# Antibody Fv design against a BFN domain-containing protein

Target sequence: MDAPVSSKAAPAKMVHFLADLLTELRVPGTLVAVEVEDASYRVTLALAERGLAVYPLSAWDVSRSLRGDPAAREALGRTLARLVAGTAG

Starting Fv, heavy and light variable domains: VH: QVQLQQSGAEVMKPGASVKISCKGTGYTFTNYNIEWVKQRPGHGLERIGEIFPTYGIANYNEKFRGKATFTADKSSKTAYMQLSSLTSEDSAVYYCARVNRPITGMDYWGQGTSVTVSS VL: DVLMTQTPLSLPVSLGDQASISCRSSQSFVGSSGKAYVEWYLQKPGQSPKLLIYKVSNRASGVPDRFSGSGSGTDFTLKISRVEAEDLGVYYCFQYYNGKGTFGGGTKLEIK

The target was a BFN domain-containing protein from a Candidatus Rokubacteria bacterium, possibly a single domain of it. Every structure and outcome below was computed, and none was confirmed by experiment. Numbering is sequential along each chain, and binder residues are labelled heavy or light.

The site comprised a helical stretch from target H16 to L25, the following loop and strand from R26 to L31, and patches around A48 and A81. In the starting model, target R26 formed salt bridges with heavy E35 and E50. Heavy CDR-H2 covered target P28 and the helix around A81, while the light chain lay along target A19 to E24 and reached T30 and L31.

## The light-chain contacts and the surrounding loops

Round 1 tested light N98->L. This CDR-L3 asparagine lay against target T30 and L31, hydrogen bonding to T23 and T30 through its backbone and to the L31 backbone through its side chain. Prediction placed the mutation below the starting design, which remained the current lead. No reliable pose emerged. Leucine is similar in size but lacks the amide, so the lost bond to L31 was a likely cause.

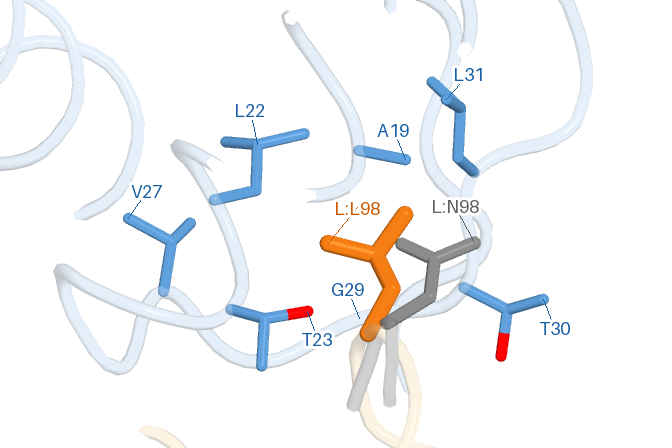
Light N98->L near target T23, T30 and L31, with the old side chain gray, the new one orange and target residues blue. Each close-up shows one of several predicted models, with close polar atoms joined by dashes; a bond that most other predictions lack is treated as absent in the text.

Round 2 introduced heavy N31->D at a CDR-H1 position with no consistent target contact. Incorporating it was predicted to boost affinity, and it was carried forward. The aspartate made no consistent contact either, so the contacts did not explain the gain.

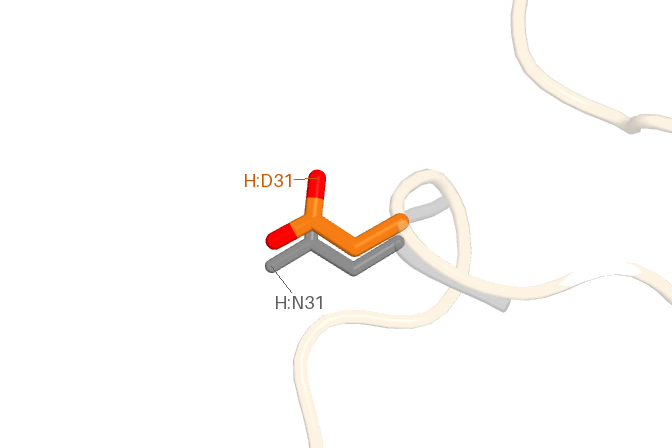
Heavy N31->D, with no target residue close enough to be drawn.

Round 3 tested light Y37->H in CDR-L1, where the tyrosine rested on target T23 and E24 and hydrogen bonded to E24. Under this mutation, predicted affinity went down, and the current lead was kept. The variant could not be placed with confidence. The shorter, polar ring may have been a poor match for this surface.

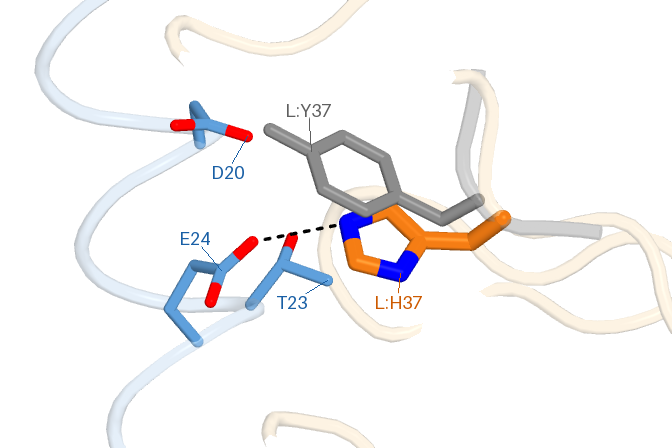
Light Y37->H beside target D20, T23 and E24.

Round 4 combined heavy V99->I + heavy P102->Q + light G31->S + light G99->N. Heavy V99 lay against target R26, and heavy P102 had no consistent contact. Light G31 grazed target H16 and D20, and light G99 grazed G29 and T30. The set was modelled as about level with the current lead and was not adopted.

Heavy I99 stayed on target R26, while heavy Q102, light S31 and light N99 hydrogen bonded to target E74, D20 and the G29 backbone, respectively. Heavy R65 also gained a salt bridge to target E49. However, heavy N33 lost its bond to the target R26 backbone, and heavy F52 and N59 left target P28. Gains and losses may have cancelled.

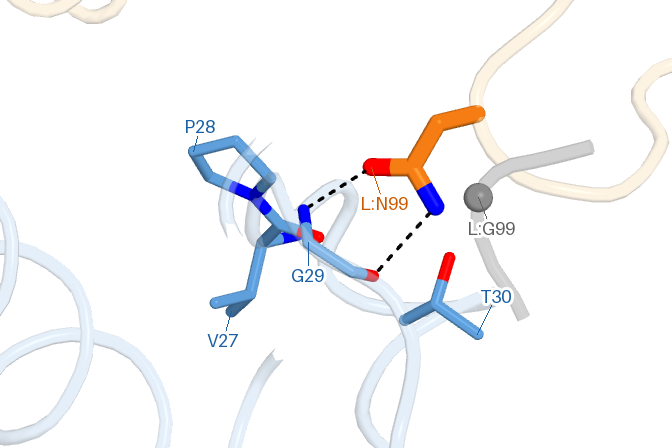
Light G99->N beside target V27, P28, G29 and T30.

## The aromatic residues facing target T23

Round 5 tested light Y96->R. This CDR-L3 tyrosine packed against both target T23 and R26. Incorporating arginine was predicted to reduce affinity sharply, and it was rejected. No dependable pose was obtained. The mutation removed a flat ring and probably put a positive charge next to target R26.

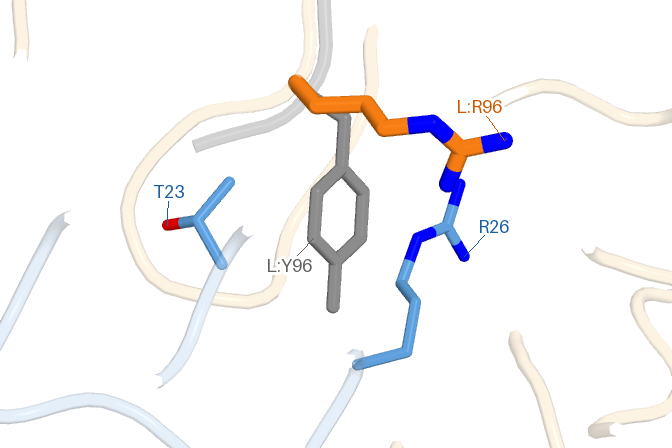
Light Y96->R laid onto the earlier pose, with target T23 and R26.

Round 6 replaced the same ring with an acid, light Y96->E. Predicted affinity fell steeply, and the current lead stood. The pose was again uncertain. Although glutamate could in principle pair with target R26, both charges had now fared badly, suggesting that the position needed packing surface more than charge.

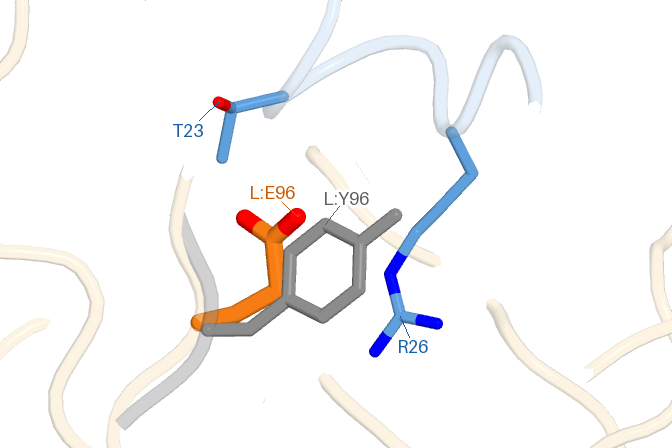
Light Y96->E laid onto the earlier pose, with target T23 and R26.

Round 7 tested light Y96->L at the same contact with target T23 and R26. Prediction placed it below the current lead, though by less than the charged variants, and tyrosine was retained. It too lacked a reliable pose. Leucine plausibly preserved some nonpolar character without matching the reach of the ring or its flat face.

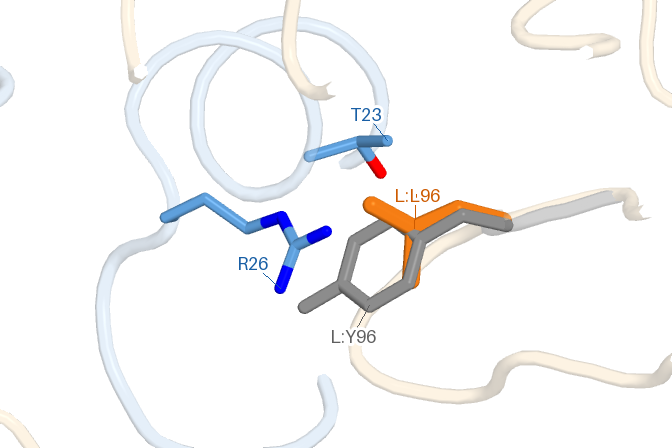
Light Y96->L beside target T23 and R26.

Round 8 moved to the neighbor, light Y97->W. The tyrosine lay on target A19, D20 and T23 and hydrogen bonded to D20. Incorporating tryptophan was predicted to raise affinity, and the variant became the current lead. The larger ring kept that packing and extended it to target H16. It lost the bond to target D20, but light Y37 gained one. Broader coverage of the helix was the likely benefit.

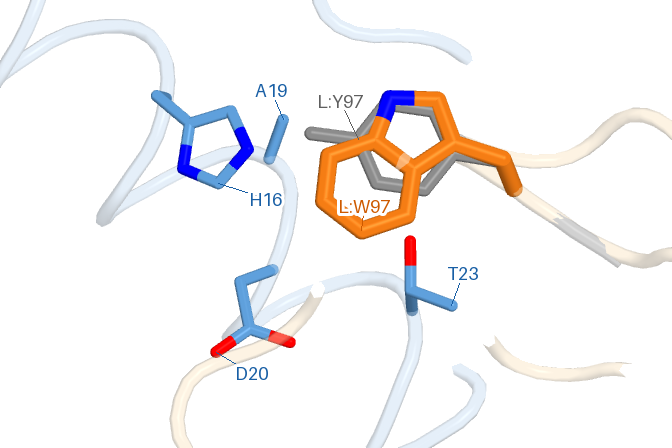
Light Y97->W against target H16, A19, D20 and T23.

Round 9 tested light Y37->I. The tyrosine now hydrogen bonded to target D20 and packed against D20, T23 and E24. Under this mutation, predicted affinity went up, and it was carried forward.

Isoleucine only brushed target T23, and the pose shifted. Target R26 lost its bonds to heavy E35 and N33 and moved away from the like-charged heavy R47. It instead met heavy F52 and the backbones of heavy T30 and D31. The gain may have come from this rearrangement, since local contacts did not explain why isoleucine helped here when histidine had hurt in an earlier background.

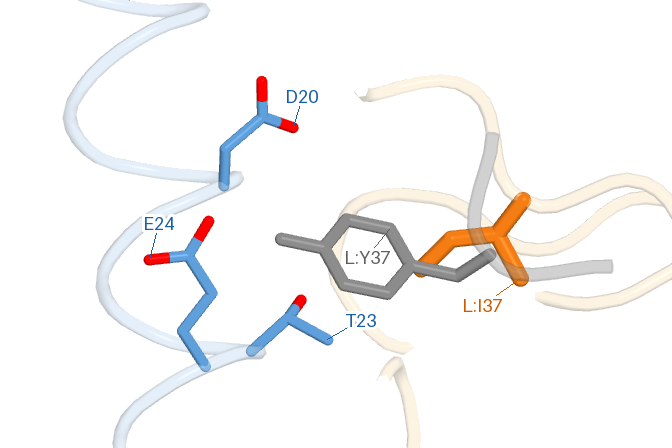
Light Y37->I near target D20, T23 and E24.

## The loops around target R26, P28 and T30

Round 10 tested heavy Y55->R in CDR-H2, where the tyrosine covered target P28, A81, V84 and A85. Prediction placed it far below the current lead, and it was discarded. Arginine touched only target A85, and the pose shifted, returning target R26 to heavy N33 and E35. A flexible, charged side chain probably suited this nonpolar patch poorly, particularly with target R78 and R82 on the same helix.

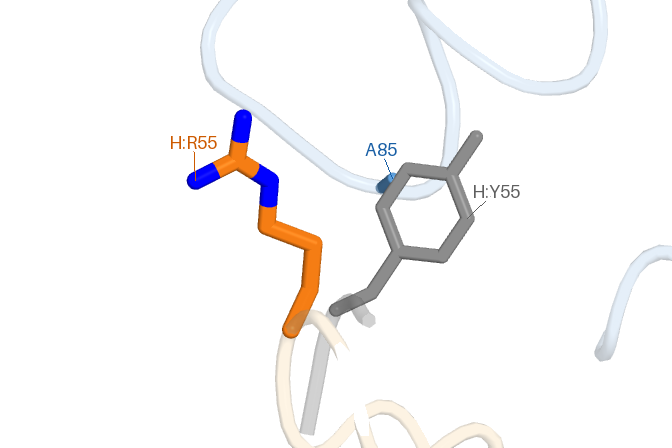
Heavy Y55->R near target A85, with the old binder laid onto the new pose.

Round 11 introduced heavy P102->G in CDR-H3, where the proline now rested on target E24. Incorporating glycine was expected to reduce affinity greatly, so proline stayed. Glycine made no consistent contact, and target R26 exchanged heavy T30, D31 and F52 for heavy E35, E50 and V99. Losing the side chain and loosening the loop may both have contributed, although glutamine had been tolerated here within the round 4 set.

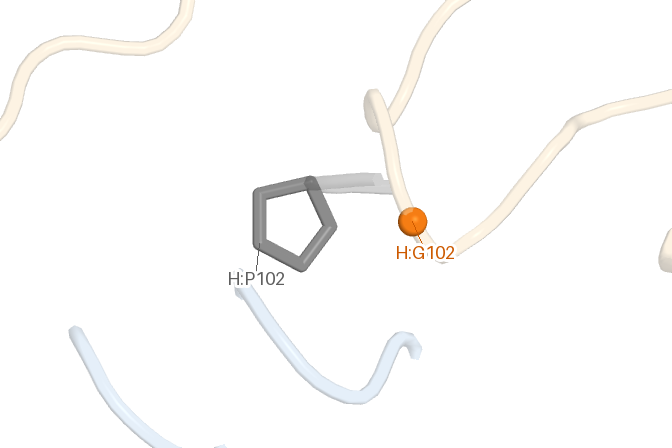
Heavy P102->G, with the old binder laid onto the new pose and no target residue close enough to be drawn.

Round 12 combined heavy D31->L + heavy F52->W + heavy T54->L + light N98->L. The heavy D31 backbone bonded to target R26, heavy F52 packed on target R26, V27 and P28, and heavy T54 had no consistent contact. Light N98 touched target A19 and bonded to T30 and L31. Predicted affinity dropped sharply, and the set was rejected. No trustworthy pose emerged. Light N98->L was a suspect, having been unfavorable alone, but the loss could not be apportioned.

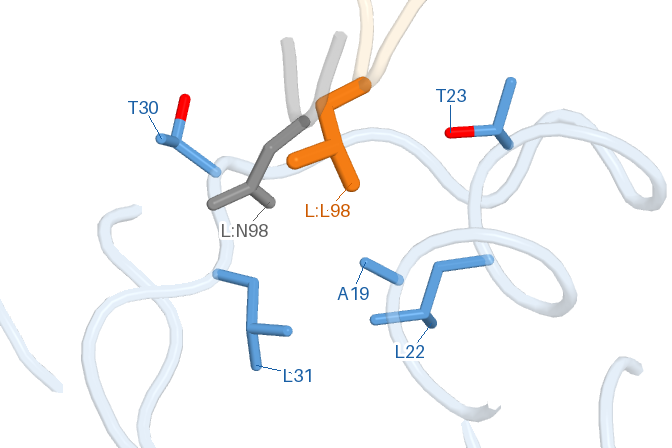
Light N98->L near target A19, L22, T23, T30 and L31.

Round 13 combined heavy T30->D + heavy R101->M + heavy P102->Q + light N98->Q. The heavy T30 backbone bonded to target R26, heavy R101 grazed target T23, heavy P102 lay on target E24, and light N98 held target T30 and L31. The set was modelled far below the current lead and was dropped. Its pose was unresolved. Glutamine at light 98 kept the amide but may have been too long for the bond to target L31, though any of the mutations could have contributed.

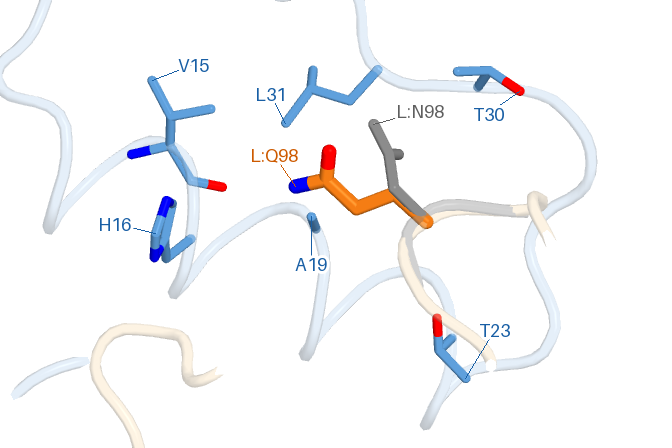
Light N98->Q laid onto the earlier pose, near target A19, T23, T30 and L31.

Round 14 tested light G99->E, at a glycine in marginal contact with target G29 and T30. Incorporating glutamate was predicted to weaken binding greatly, and glycine was kept. The variant had no reliable pose. Asparagine had been accommodated in round 4, so the charge or length of glutamate seemed a likelier problem than a strict need for glycine.

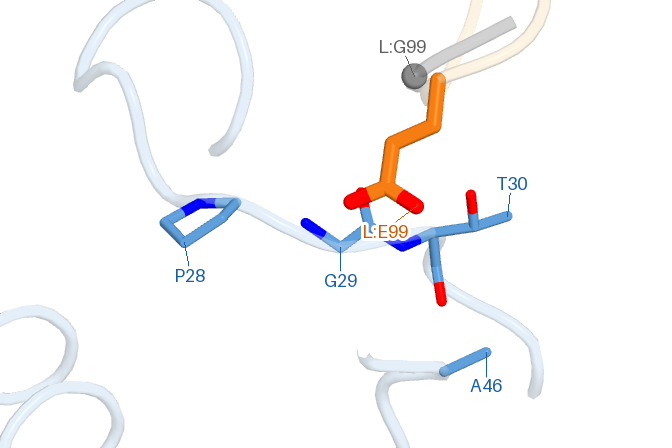
Light G99->E laid onto the earlier pose, near target P28, G29, T30 and A46.

Round 15 tested heavy F52->R, replacing the ring that lay across target R26, V27 and P28. Under this mutation, predicted affinity fell steeply, and the current lead was unchanged. Arginine still touched target R26 and P28 and bonded to the L25 backbone, but the pose shifted and heavy Y55 lost target P28 and V84. The new bond probably could not offset the lost packing and a positive charge beside target R26.

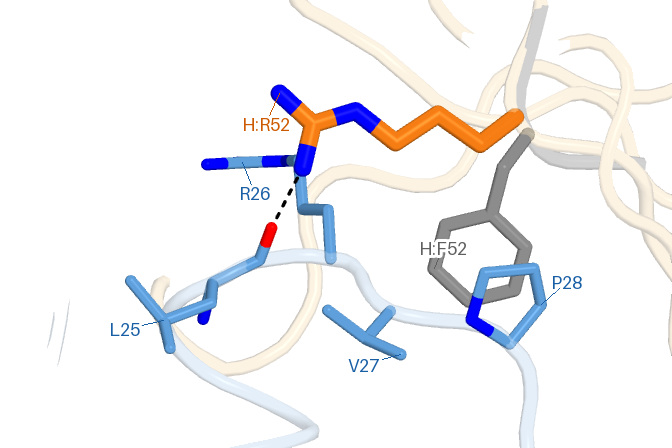
Heavy F52->R against target L25, R26, V27 and P28.

Round 16 introduced heavy I57->L in CDR-H2, where the isoleucine contacted target P28, R50 and A88. Prediction placed it far below the current lead, and it was not kept. Leucine lay on target P28 and V84 in a shifted pose, with target R26 back at heavy N33 and E35. The two side chains are isomers, so the position of the branch probably mattered, although the contacts did not explain the size of the loss.

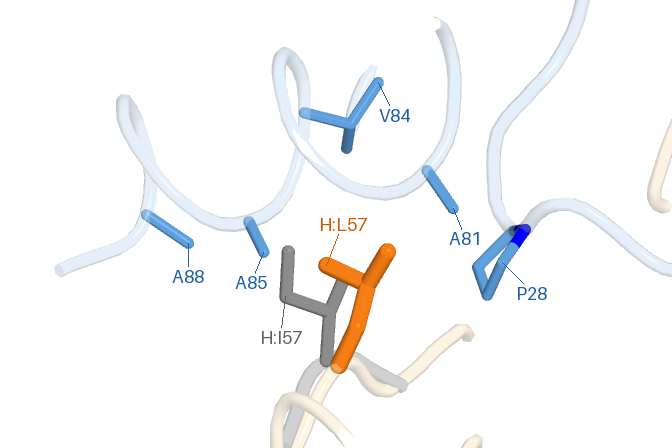
Heavy I57->L near target P28, A81, V84, A85 and A88, with the old binder laid onto the new pose.

Round 17 combined heavy F52->W + heavy A58->F + light V30->Y + light I37->Y. Heavy F52 covered target R26 to P28, while heavy A58, light V30 and light I37 only grazed target A48, H16 and T23, respectively. Incorporating the set was predicted to boost affinity greatly, and it became the current lead.

Heavy W52 spanned target V27, P28, R78 and A81, and heavy F58 rested on target E49. Light Y30 bonded through its backbone to target H16, and the restored light Y37 bonded to target D20 and packed on T23 and E24. The pose shifted, returning target R26 to heavy N33 and E35. Wider aromatic coverage was a plausible cause, but no mutation could be credited alone, and heavy W52 had also been in the unfavorable round 12 set.

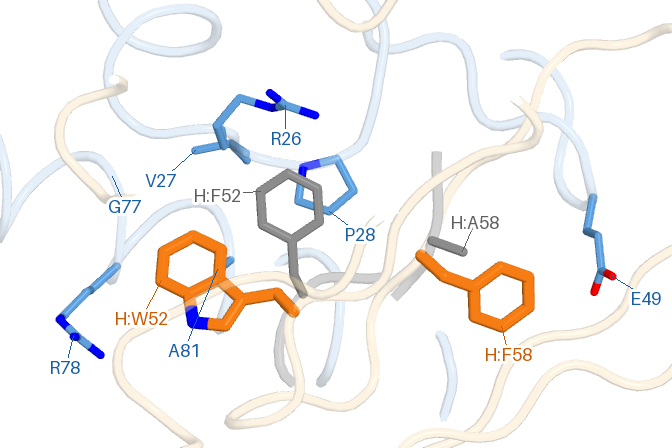
Heavy F52->W + heavy A58->F near target R26, V27, P28, E49, R78 and A81, with the old binder laid onto the new pose.

## The resulting complex

The round 17 design was the best overall, with a confidently modelled interface and a predicted affinity far above that of the start. It carried heavy N31->D + heavy F52->W + heavy A58->F + light V30->Y + light Y97->W, with light 37 back at tyrosine.

Final Fv: VH: QVQLQQSGAEVMKPGASVKISCKGTGYTFTDYNIEWVKQRPGHGLERIGEIWPTYGIFNYNEKFRGKATFTADKSSKTAYMQLSSLTSEDSAVYYCARVNRPITGMDYWGQGTSVTVSS VL: DVLMTQTPLSLPVSLGDQASISCRSSQSFYGSSGKAYVEWYLQKPGQSPKLLIYKVSNRASGVPDRFSGSGSGTDFTLKISRVEAEDLGVYYCFQYWNGKGTFGGGTKLEIK

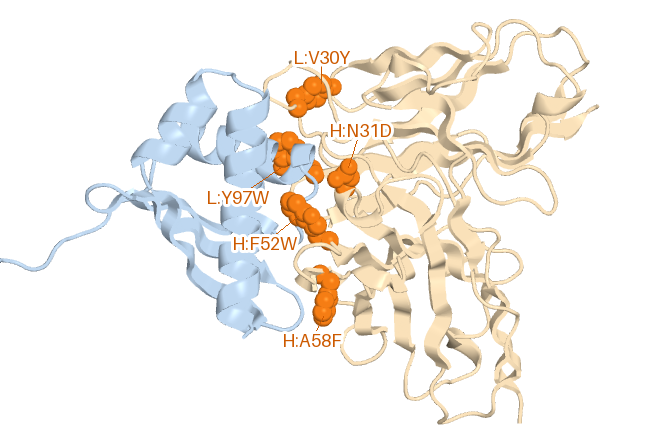
The whole final complex, with the target pale blue, the binder pale orange and side chains that differ from the start as orange spheres.

## What the target wants from a binder

Along the target H16 to E24 helix, the predictions favored aromatic packing from tyrosine at light 96 and tryptophan at light 97. Light 37 depended on context, with isoleucine favored in one background and tyrosine in the best design. At target T30 and L31, they favored the short amide of light N98.

Across target P28 and the A81 helix, they favored rings at heavy 52 and 55 and isoleucine at heavy 57. Heavy E35 and E50 paired with target R26 in the best model, but neither was mutated, and regaining those salt bridges did not ensure a predicted improvement. Heavy D31 was favored without a clear structural reason, while heavy W52, heavy F58 and light Y30 were supported only as part of a set.

The predictions argued against arginine in place of the rings at heavy 52, heavy 55 and light 96, and against glutamate at light 96 or 99. They also disfavored histidine at light 37, glycine at heavy 102, and leucine at heavy 57, light 96 or light 98. Overall, they favored broad, well-fitted packing around target R26 and its acidic partners, and extra hydrogen bonds alone were not enough.